Interviewer: An aspartate stands out from a helix of the target, with the starting nanobody's CDR2 loop gathered around it. The target is Prp, a ribosomal processing cysteine protease from Anaerococcus.

Target sequence: MIDVTLLIKKEKRLGFAIKGHANFDQHGYDIVCAAVSILSYTAVNTLDYYEIDFDFFDDENEMKVSLKNSNEKSEIILNNFEIGIKTLLTNYNEYVNLNYREV

Starting nanobody: QVQLQESGGGLVQAGGSLRLSCAASGSTSDIFMMGWYRQAPGKEREQVAGIFRYNNKTYADSVKGRFTISRDNDTVYLQMNSLKPEDTAVYYCAANPATLDFGSFRKAYWGQGTQVTVSS

Predicted structure:
Amino acid sequence: MIDVTLLIKKEKRLGFAIKGHANFDQHGYDIVCAAVSILSYTAVNTLDYYEIDFDFFDDENEMKVSLKNSNEKSEIILNNFEIGIKTLLTNYNEYVNLNYREV
Amino acid sequence: QVQLQESGGGLVQAGGSLRLSCAASGSTSDIFMMGWYRQAPGKEREQVAGIFRYNNKTYADSVKGRFTISRDNDTVYLQMNSLKPEDTAVYYCAANPATLDFGSFRKAYWGQGTQVTVSS
């Protein structure tokens, strides 16, 4: 199970955290891991491209991207990430969760 | 494959400065972050600083304002100013590619490490 958490403050998106590991080779799980990886790295690379300041944490258990402040561009980028995860949930909700955390 | 070679470590007195270098070679085009980690004896390896493909930068709180990461082509630098004895550690250069299995199969390429020793 991959756990995706959106970081929210006053209804603005300030980042996301991703946890989860595959201990076995299930065909659907490999597809979901690839999809989540592309969505998350695209979000980070797009924040980077538009020169939006963010903190990045990455260890063996968690990837976390956090912003101190939101702006119009960062909201669009993080909304796109959220929409991508929700699109994935339509057919793969057994492999991925989407949660929200007030920060 | 990516190969990383660190240099610039050494012994310095507290308040002094060092500049670390990390030269990357090989297949570097798929790397989204290069950075520095450190490990003191008996402690876990910790992230110090990172630089992303489009030059966004991140720092550990313990080094903000003292350390500066920069890049020139495939070489990443860490300028370390106002060094403290607690900065004593082996410093590792790392290059992070994207992976398919998030968090558990995340593979970084690592350098061999360079010792930084800050005397009081």

How should we read what follows?

Designer: Every structure and binding effect here is computed, and none is measured. Numbering runs sequentially along each chain, not by an antibody scheme. The aspartate is target D48, and all substitutions are in the binder.

Interviewer: The first step is N55G+N56T+F102V+G103R. Binder N55 grazes target D48, while N56 hydrogen-bonds to target D48 and the I52 backbone and rests on target F54. Binder F102 and G103 have no lasting contacts.

Designer: Predicted binding is essentially unchanged, so the starting design stays. Binder T56 adds hydrogen bonding to target D48 but gives up I52, perhaps an even trade. Binder V102 only brushes the target, and R103 finds no partner.

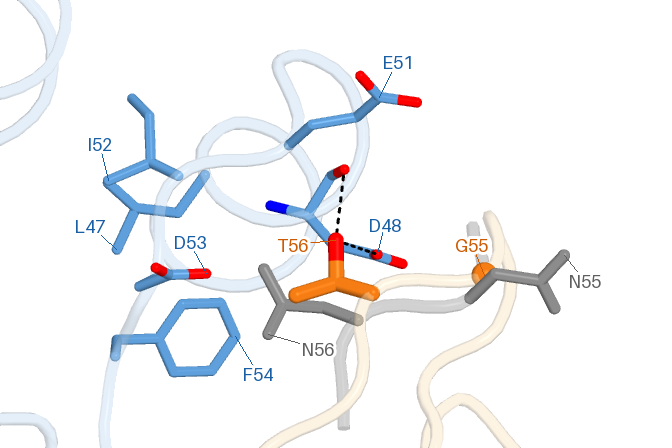
Binder N56T and N55G near target D48, I52 and F54, with old side chains gray, new ones orange and target residues blue. Dashes in these pictures mark polar contacts in a single prediction; the description keeps to bonds found in a majority of the models.

Interviewer: What about F52L+Y54F? Binder F52 lies against target V44, D48, F54 and F56, and binder Y54 against target D48 and Y49.

Designer: There is no real predicted change, and neither is kept. The leucine covers the same patch except V44, and the phenylalanine keeps the tyrosine's contacts, suggesting that the hydroxyl matters little.

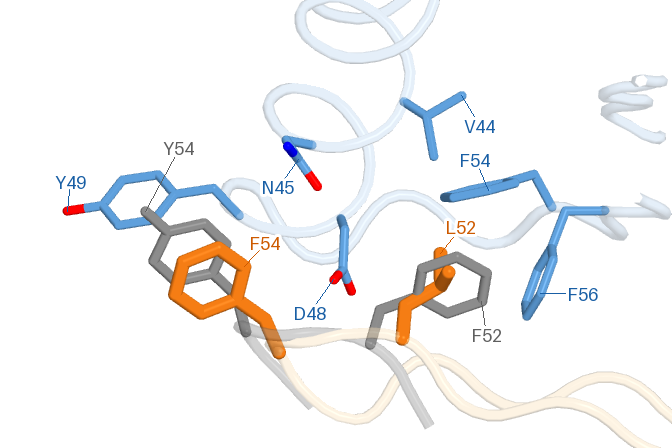
Binder F52L and Y54F with target V44, D48, Y49, F54 and F56.

Interviewer: And F52L+F105S? Binder F52 sits on that same patch, while F105 has no steady partner.

Designer: That brings a predicted gain and becomes the best design so far. Binder L52 holds target D48, F54 and F56, and S105 skims target E60. Binder F32 now reaches target N45, T58 meets target D55, and Q47 bonds to the target D58 backbone. Shedding an idle ring may help the binder settle, though neither substitution is tested alone.

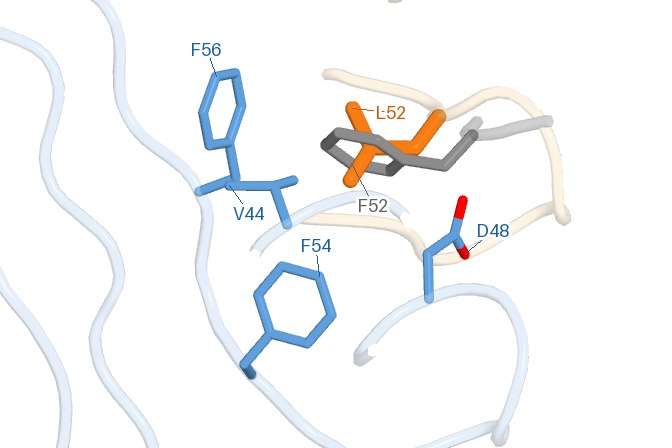
Binder F52L among target V44, D48, F54 and F56.

Interviewer: Next is F32M+N56Y. Binder F32 covers target Y41, V44, N45 and F56, and binder N56 still touches target D48, I52 and F54.

Designer: Predicted binding is far weaker, with no reliable binding position. Methionine may cover that broad surface less well than a ring, or tyrosine may be too bulky beside target D48.

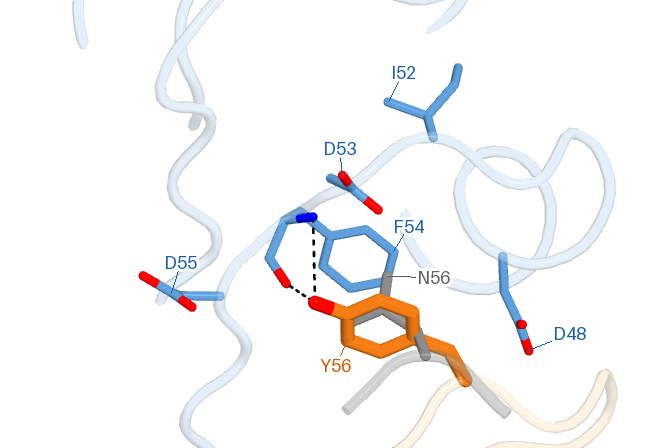
Binder N56Y near target D48, I52 and F54.

Interviewer: How does F32L+N56Y+T99V+L100V fare? Besides those same F32 and N56 contacts, binder T99 brushes target S37 and Y41, and L100 brushes target C33, A34, S37 and I38.

Designer: Again the predicted loss is large, and the complex is too uncertain to read. Both this step and the previous one remove the binder's F32 ring and introduce Y56, so those suspects remain entangled.

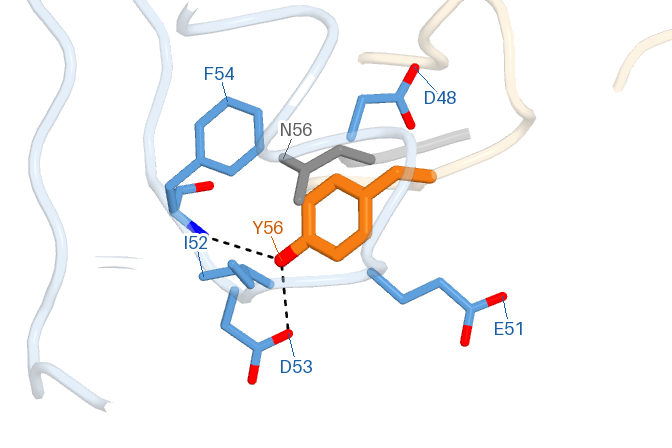
Binder N56Y beside target D48, E51, I52 and F54.

Interviewer: Then T58E+F102Y. Binder T58 lies along target D55, F56 and F57, bonding to the F56 backbone. Binder F102 now touches target I18 and S37.

Designer: The pair gives a large predicted loss and no dependable placement. Glutamate would bring negative charge near target D55, which could repel it, but the added hydroxyl at binder 102 might also fit poorly.

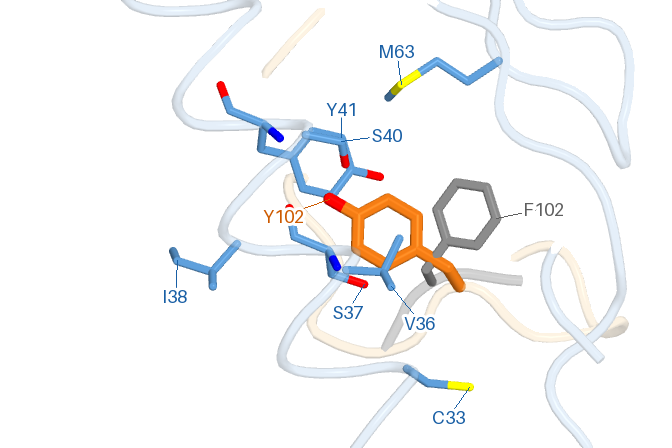
Binder F102Y laid onto the earlier pose, near target S37, I38 and Y41.

Interviewer: What of Y59T+L100K+F102S+S105N? Binder Y59 grazes target F57 and S105 grazes target E60, while L100 and F102 sit near target S37.

Designer: Predicted binding falls sharply. The binder moves, none of the new residues holds a contact, and binder T58 slips off target D55 and F57. Making the hydrophobic tip of CDR3 polar plausibly costs it its seat on the helix.

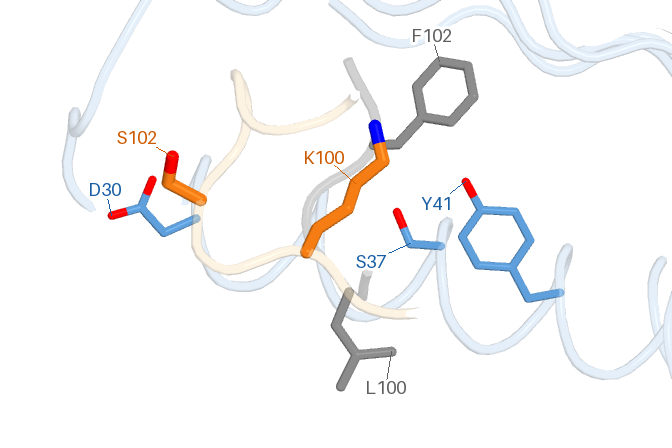
Binder F102S and L100K with target D30, S37 and Y41.

Interviewer: Now Y54M+S105L. Binder Y54 rests on target D48 and Y49, and S105 only skims target E60.

Designer: Predicted binding is much weaker. Binder M54 keeps target D48 but loses Y49. In a shifted pose, L105 nestles against target I2, G20, C33 and V36, while binder N56 loses its backbone bond to target D48. The new hydrophobic contacts may come at the expense of CDR2's grip.

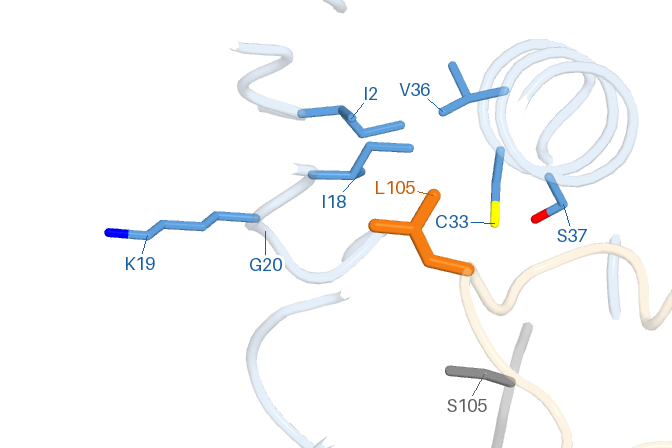
Binder S105L with target I2, G20, C33, V36 and S37.

Interviewer: And Y54A+K57Q? Binder Y54 has those same contacts, and K57 lightly touches target F54.

Designer: The result is a large predicted loss, with no trustworthy pose. Alanine is probably too short to cover target Y49. That fits phenylalanine being tolerated and methionine faring poorly, although each came with another substitution.

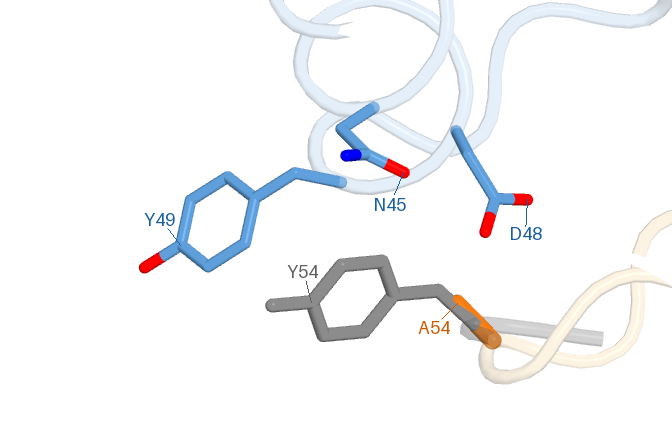
Binder Y54A beside target N45, D48 and Y49.

Interviewer: Consider T58A+A98S+S105E+R106Y. Binder T58 follows the target strand around F56, A98 leans on target Y41, and S105 and R106 both brush target E60.

Designer: Predicted binding is far weaker, and the placement is unresolved. Alanine removes a hydroxyl beside the strand, and swapping positive charge for negative near target E60 may add repulsion. The causes cannot be separated.

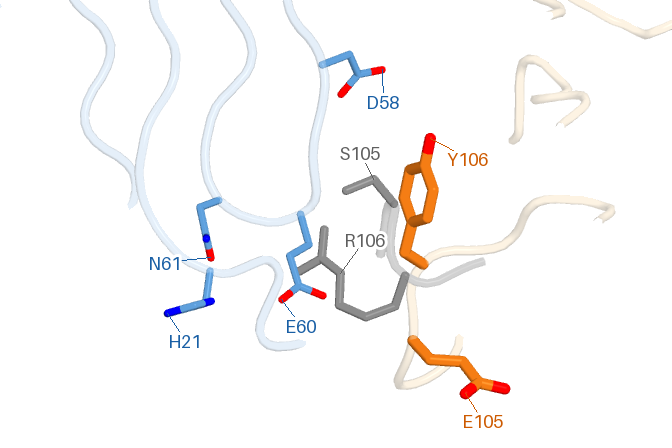
Binder R106Y and S105E near target D58, E60 and N61.

Interviewer: What happens with T58Y+L100D? Binder T58 lies on target D55 through F57, and L100 skims the helix around target A34.

Designer: A large predicted loss follows, without a credible pose. Glutamate, alanine and tyrosine at binder 58 all appear in weaker predictions, hinting that threonine's size and hydroxyl suit the strand. Charge at binder 100 could also be responsible.

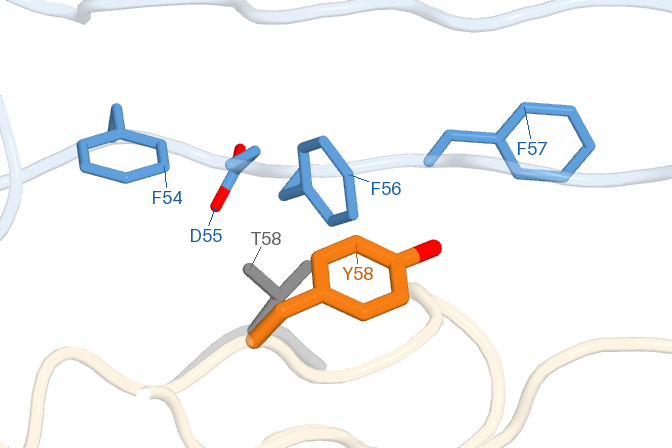
Binder T58Y along target F54, D55, F56 and F57.

Interviewer: Next, L52P+Y59N. Binder L52 presses on target D48, F54 and F56, and Y59 grazes target F57.

Designer: Predicted binding drops steeply, and no clear arrangement emerges. Proline has less reach than leucine or phenylalanine and lacks a backbone NH, so it could both uncover the patch and distort CDR2.

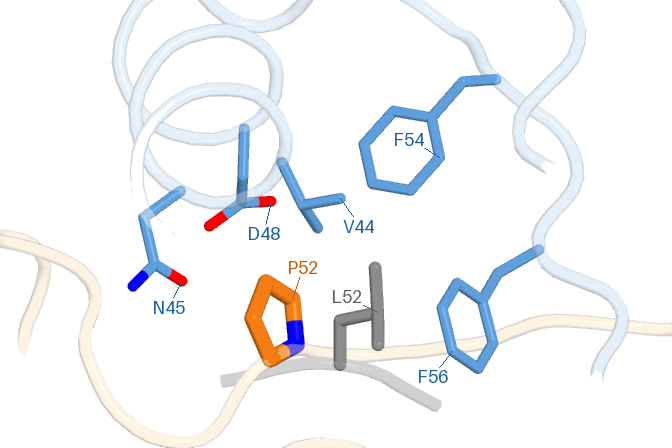
Binder L52P facing target V44, D48, F54 and F56.

Interviewer: Then M33F+N56T. Binder M33 rests on target F56, and binder N56 touches target D48, I52 and F54.

Designer: Predicted binding is far stronger, making this the best design so far. Binder F33 meets target F56 ring to ring, and T56 trades the I52 bond for another to target D48. Binder L52 reaches target V44, though T58 loses some packing. N56T appeared earlier in an unchanged prediction, which points toward F33 or the combination without settling it.

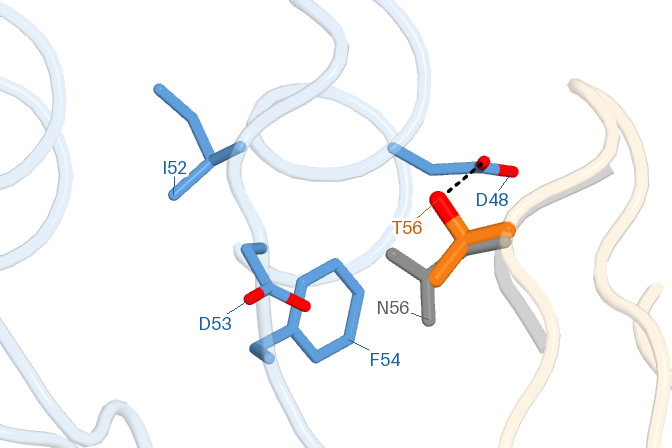
Binder N56T with target D48, I52 and F54.

Interviewer: How about N55G+A98P+D101S+G103S? Binder N55 grazes target D48, A98 leans on target Y41, and D101 and G103 have no stable contacts.

Designer: There is a predicted gain, and all four carry forward. In a shifted pose, the backbone of binder G55 bonds to target D48, and that of S101 to target S37. Binder P98 lies on target D58 and E60, P97 takes over target Y41, and R45 forms a salt bridge with target E60. S103 stays free. Proline may stiffen CDR3, and losing an aspartate may suit this acidic surface, but the credit belongs to the group.

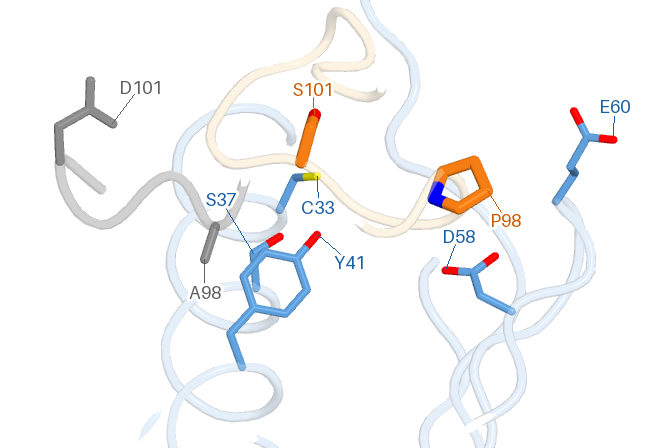
Binder D101S and A98P with target S37, Y41, D58 and E60.

Interviewer: Now F102I+K107I. Binder F102 sits on target S37, I38 and Y41, while K107 has no steady partner.

Designer: Predicted binding is much weaker. The pose changes, binder I102 ends up on target D30, and I107 just brushes target D58. Binder P97 loses target Y41, F56 and D58, suggesting that CDR3 is unseated.

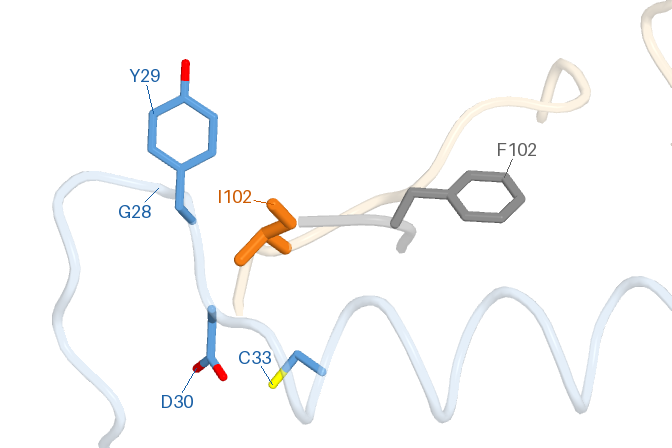
Binder F102I near target Y29, D30 and C33.

Interviewer: And K57T+P97V? Binder K57 skims target D55, and P97 is set against target Y41, F56 and D58.

Designer: This is a predicted loss, of moderate size. The binder shifts, with T57 grazing target F54, V97 only brushing target Y41, and P98 leaving target D58 and E60. Proline's rigidity may be what holds this stretch in place, though the lost lysine could contribute.

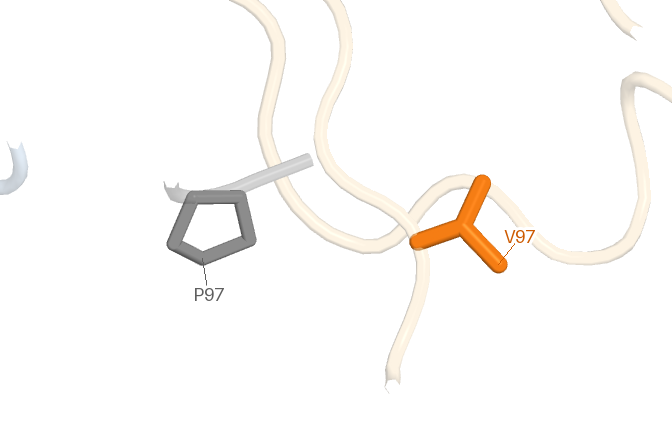
Binder P97V, with no target residue close enough to be drawn.

Interviewer: What about F102I+R106S? Binder F102 has the same helix contacts, and R106 holds none.

Designer: Predicted binding stays about level, and neither is kept. Binder I102 settles on target C33, and S106 remains free. Isoleucine can thus be tolerated, so the earlier loss may owe more to K107I or to that pairing.

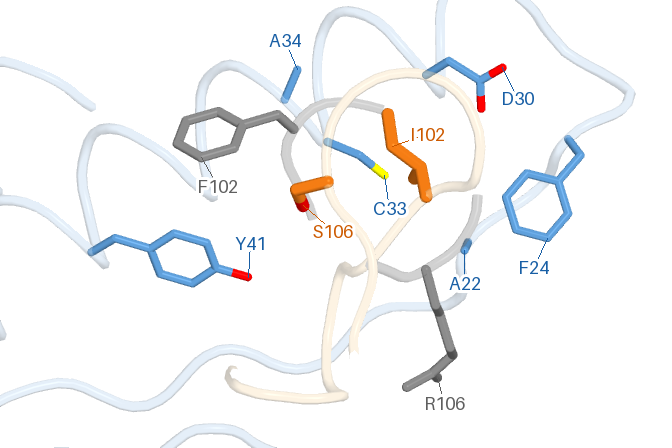
Binder F102I and R106S with target D30, C33, A34 and Y41.

Interviewer: Then Y59W+S101W. Binder Y59 grazes target F57, and the S101 backbone bonds to target S37.

Designer: The predicted loss is large. Binder W59 has no lasting contact, and W101 merely brushes target A22, C33 and S37, without the hydrogen bond. Tryptophan may be too bulky for the loop to sit close, despite new contacts between binder T99 and target E60.

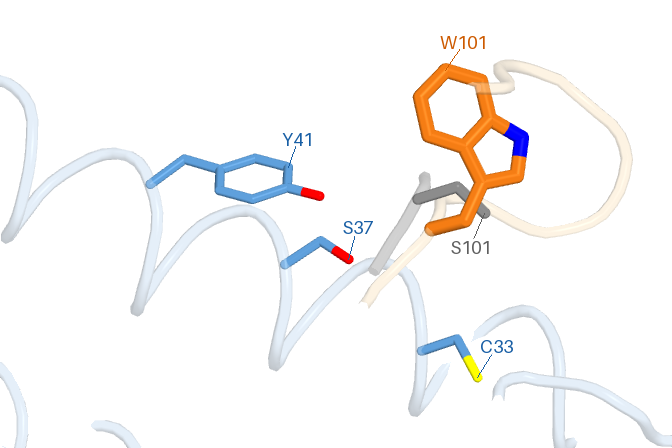
Binder S101W beside target C33, S37 and Y41.

Interviewer: Which design is best overall?

Designer: The one carrying M33F+F52L+N55G+N56T+A98P+D101S+G103S+F105S. Its predicted binding is far stronger than the start's, and its interface is modelled with confidence.

Final sequence: QVQLQESGGGLVQAGGSLRLSCAASGSTSDIFFMGWYRQAPGKEREQVAGILRYGTKTYADSVKGRFTISRDNDTVYLQMNSLKPEDTAVYYCAANPPTLSFSSSRKAYWGQGTQVTVSS

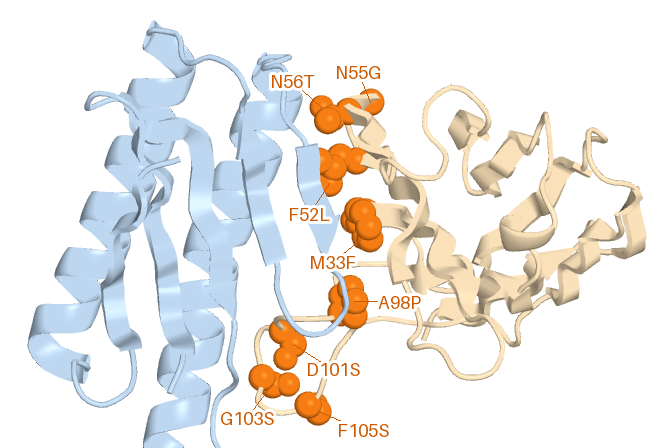
The final complex, with the target pale blue, the binder pale orange and side chains that differ from the start as orange spheres.

Interviewer: So what does this target want from a binder?

Designer: The predictions favor a CDR2 that surrounds target D48 with backbone hydrogen bonds from binder 53 through 56, with glycine at 55 and threonine at 56. Beside it, they favor hydrophobic cover: an aromatic ring at binder 54 for target Y49, leucine or phenylalanine at binder 52 for target V44, F54 and F56, and phenylalanines at binder 32 and 33 for target Y41 and F56. Binder T58 follows the target strand.

In CDR3, they favor prolines at 97 and 98, hydrophobic residues at 100 and 102 against the helix around target S37, and small serines at 101 and 105. Binder T99 bonds to target D58, and framework R45 pairs with target E60.

They disfavor designs with bulk at binder 56, 58 or 101, proline at 52, charge at 100, or added acids facing the target's acidic residues. Since every step combines substitutions, each of these preferences is an inference.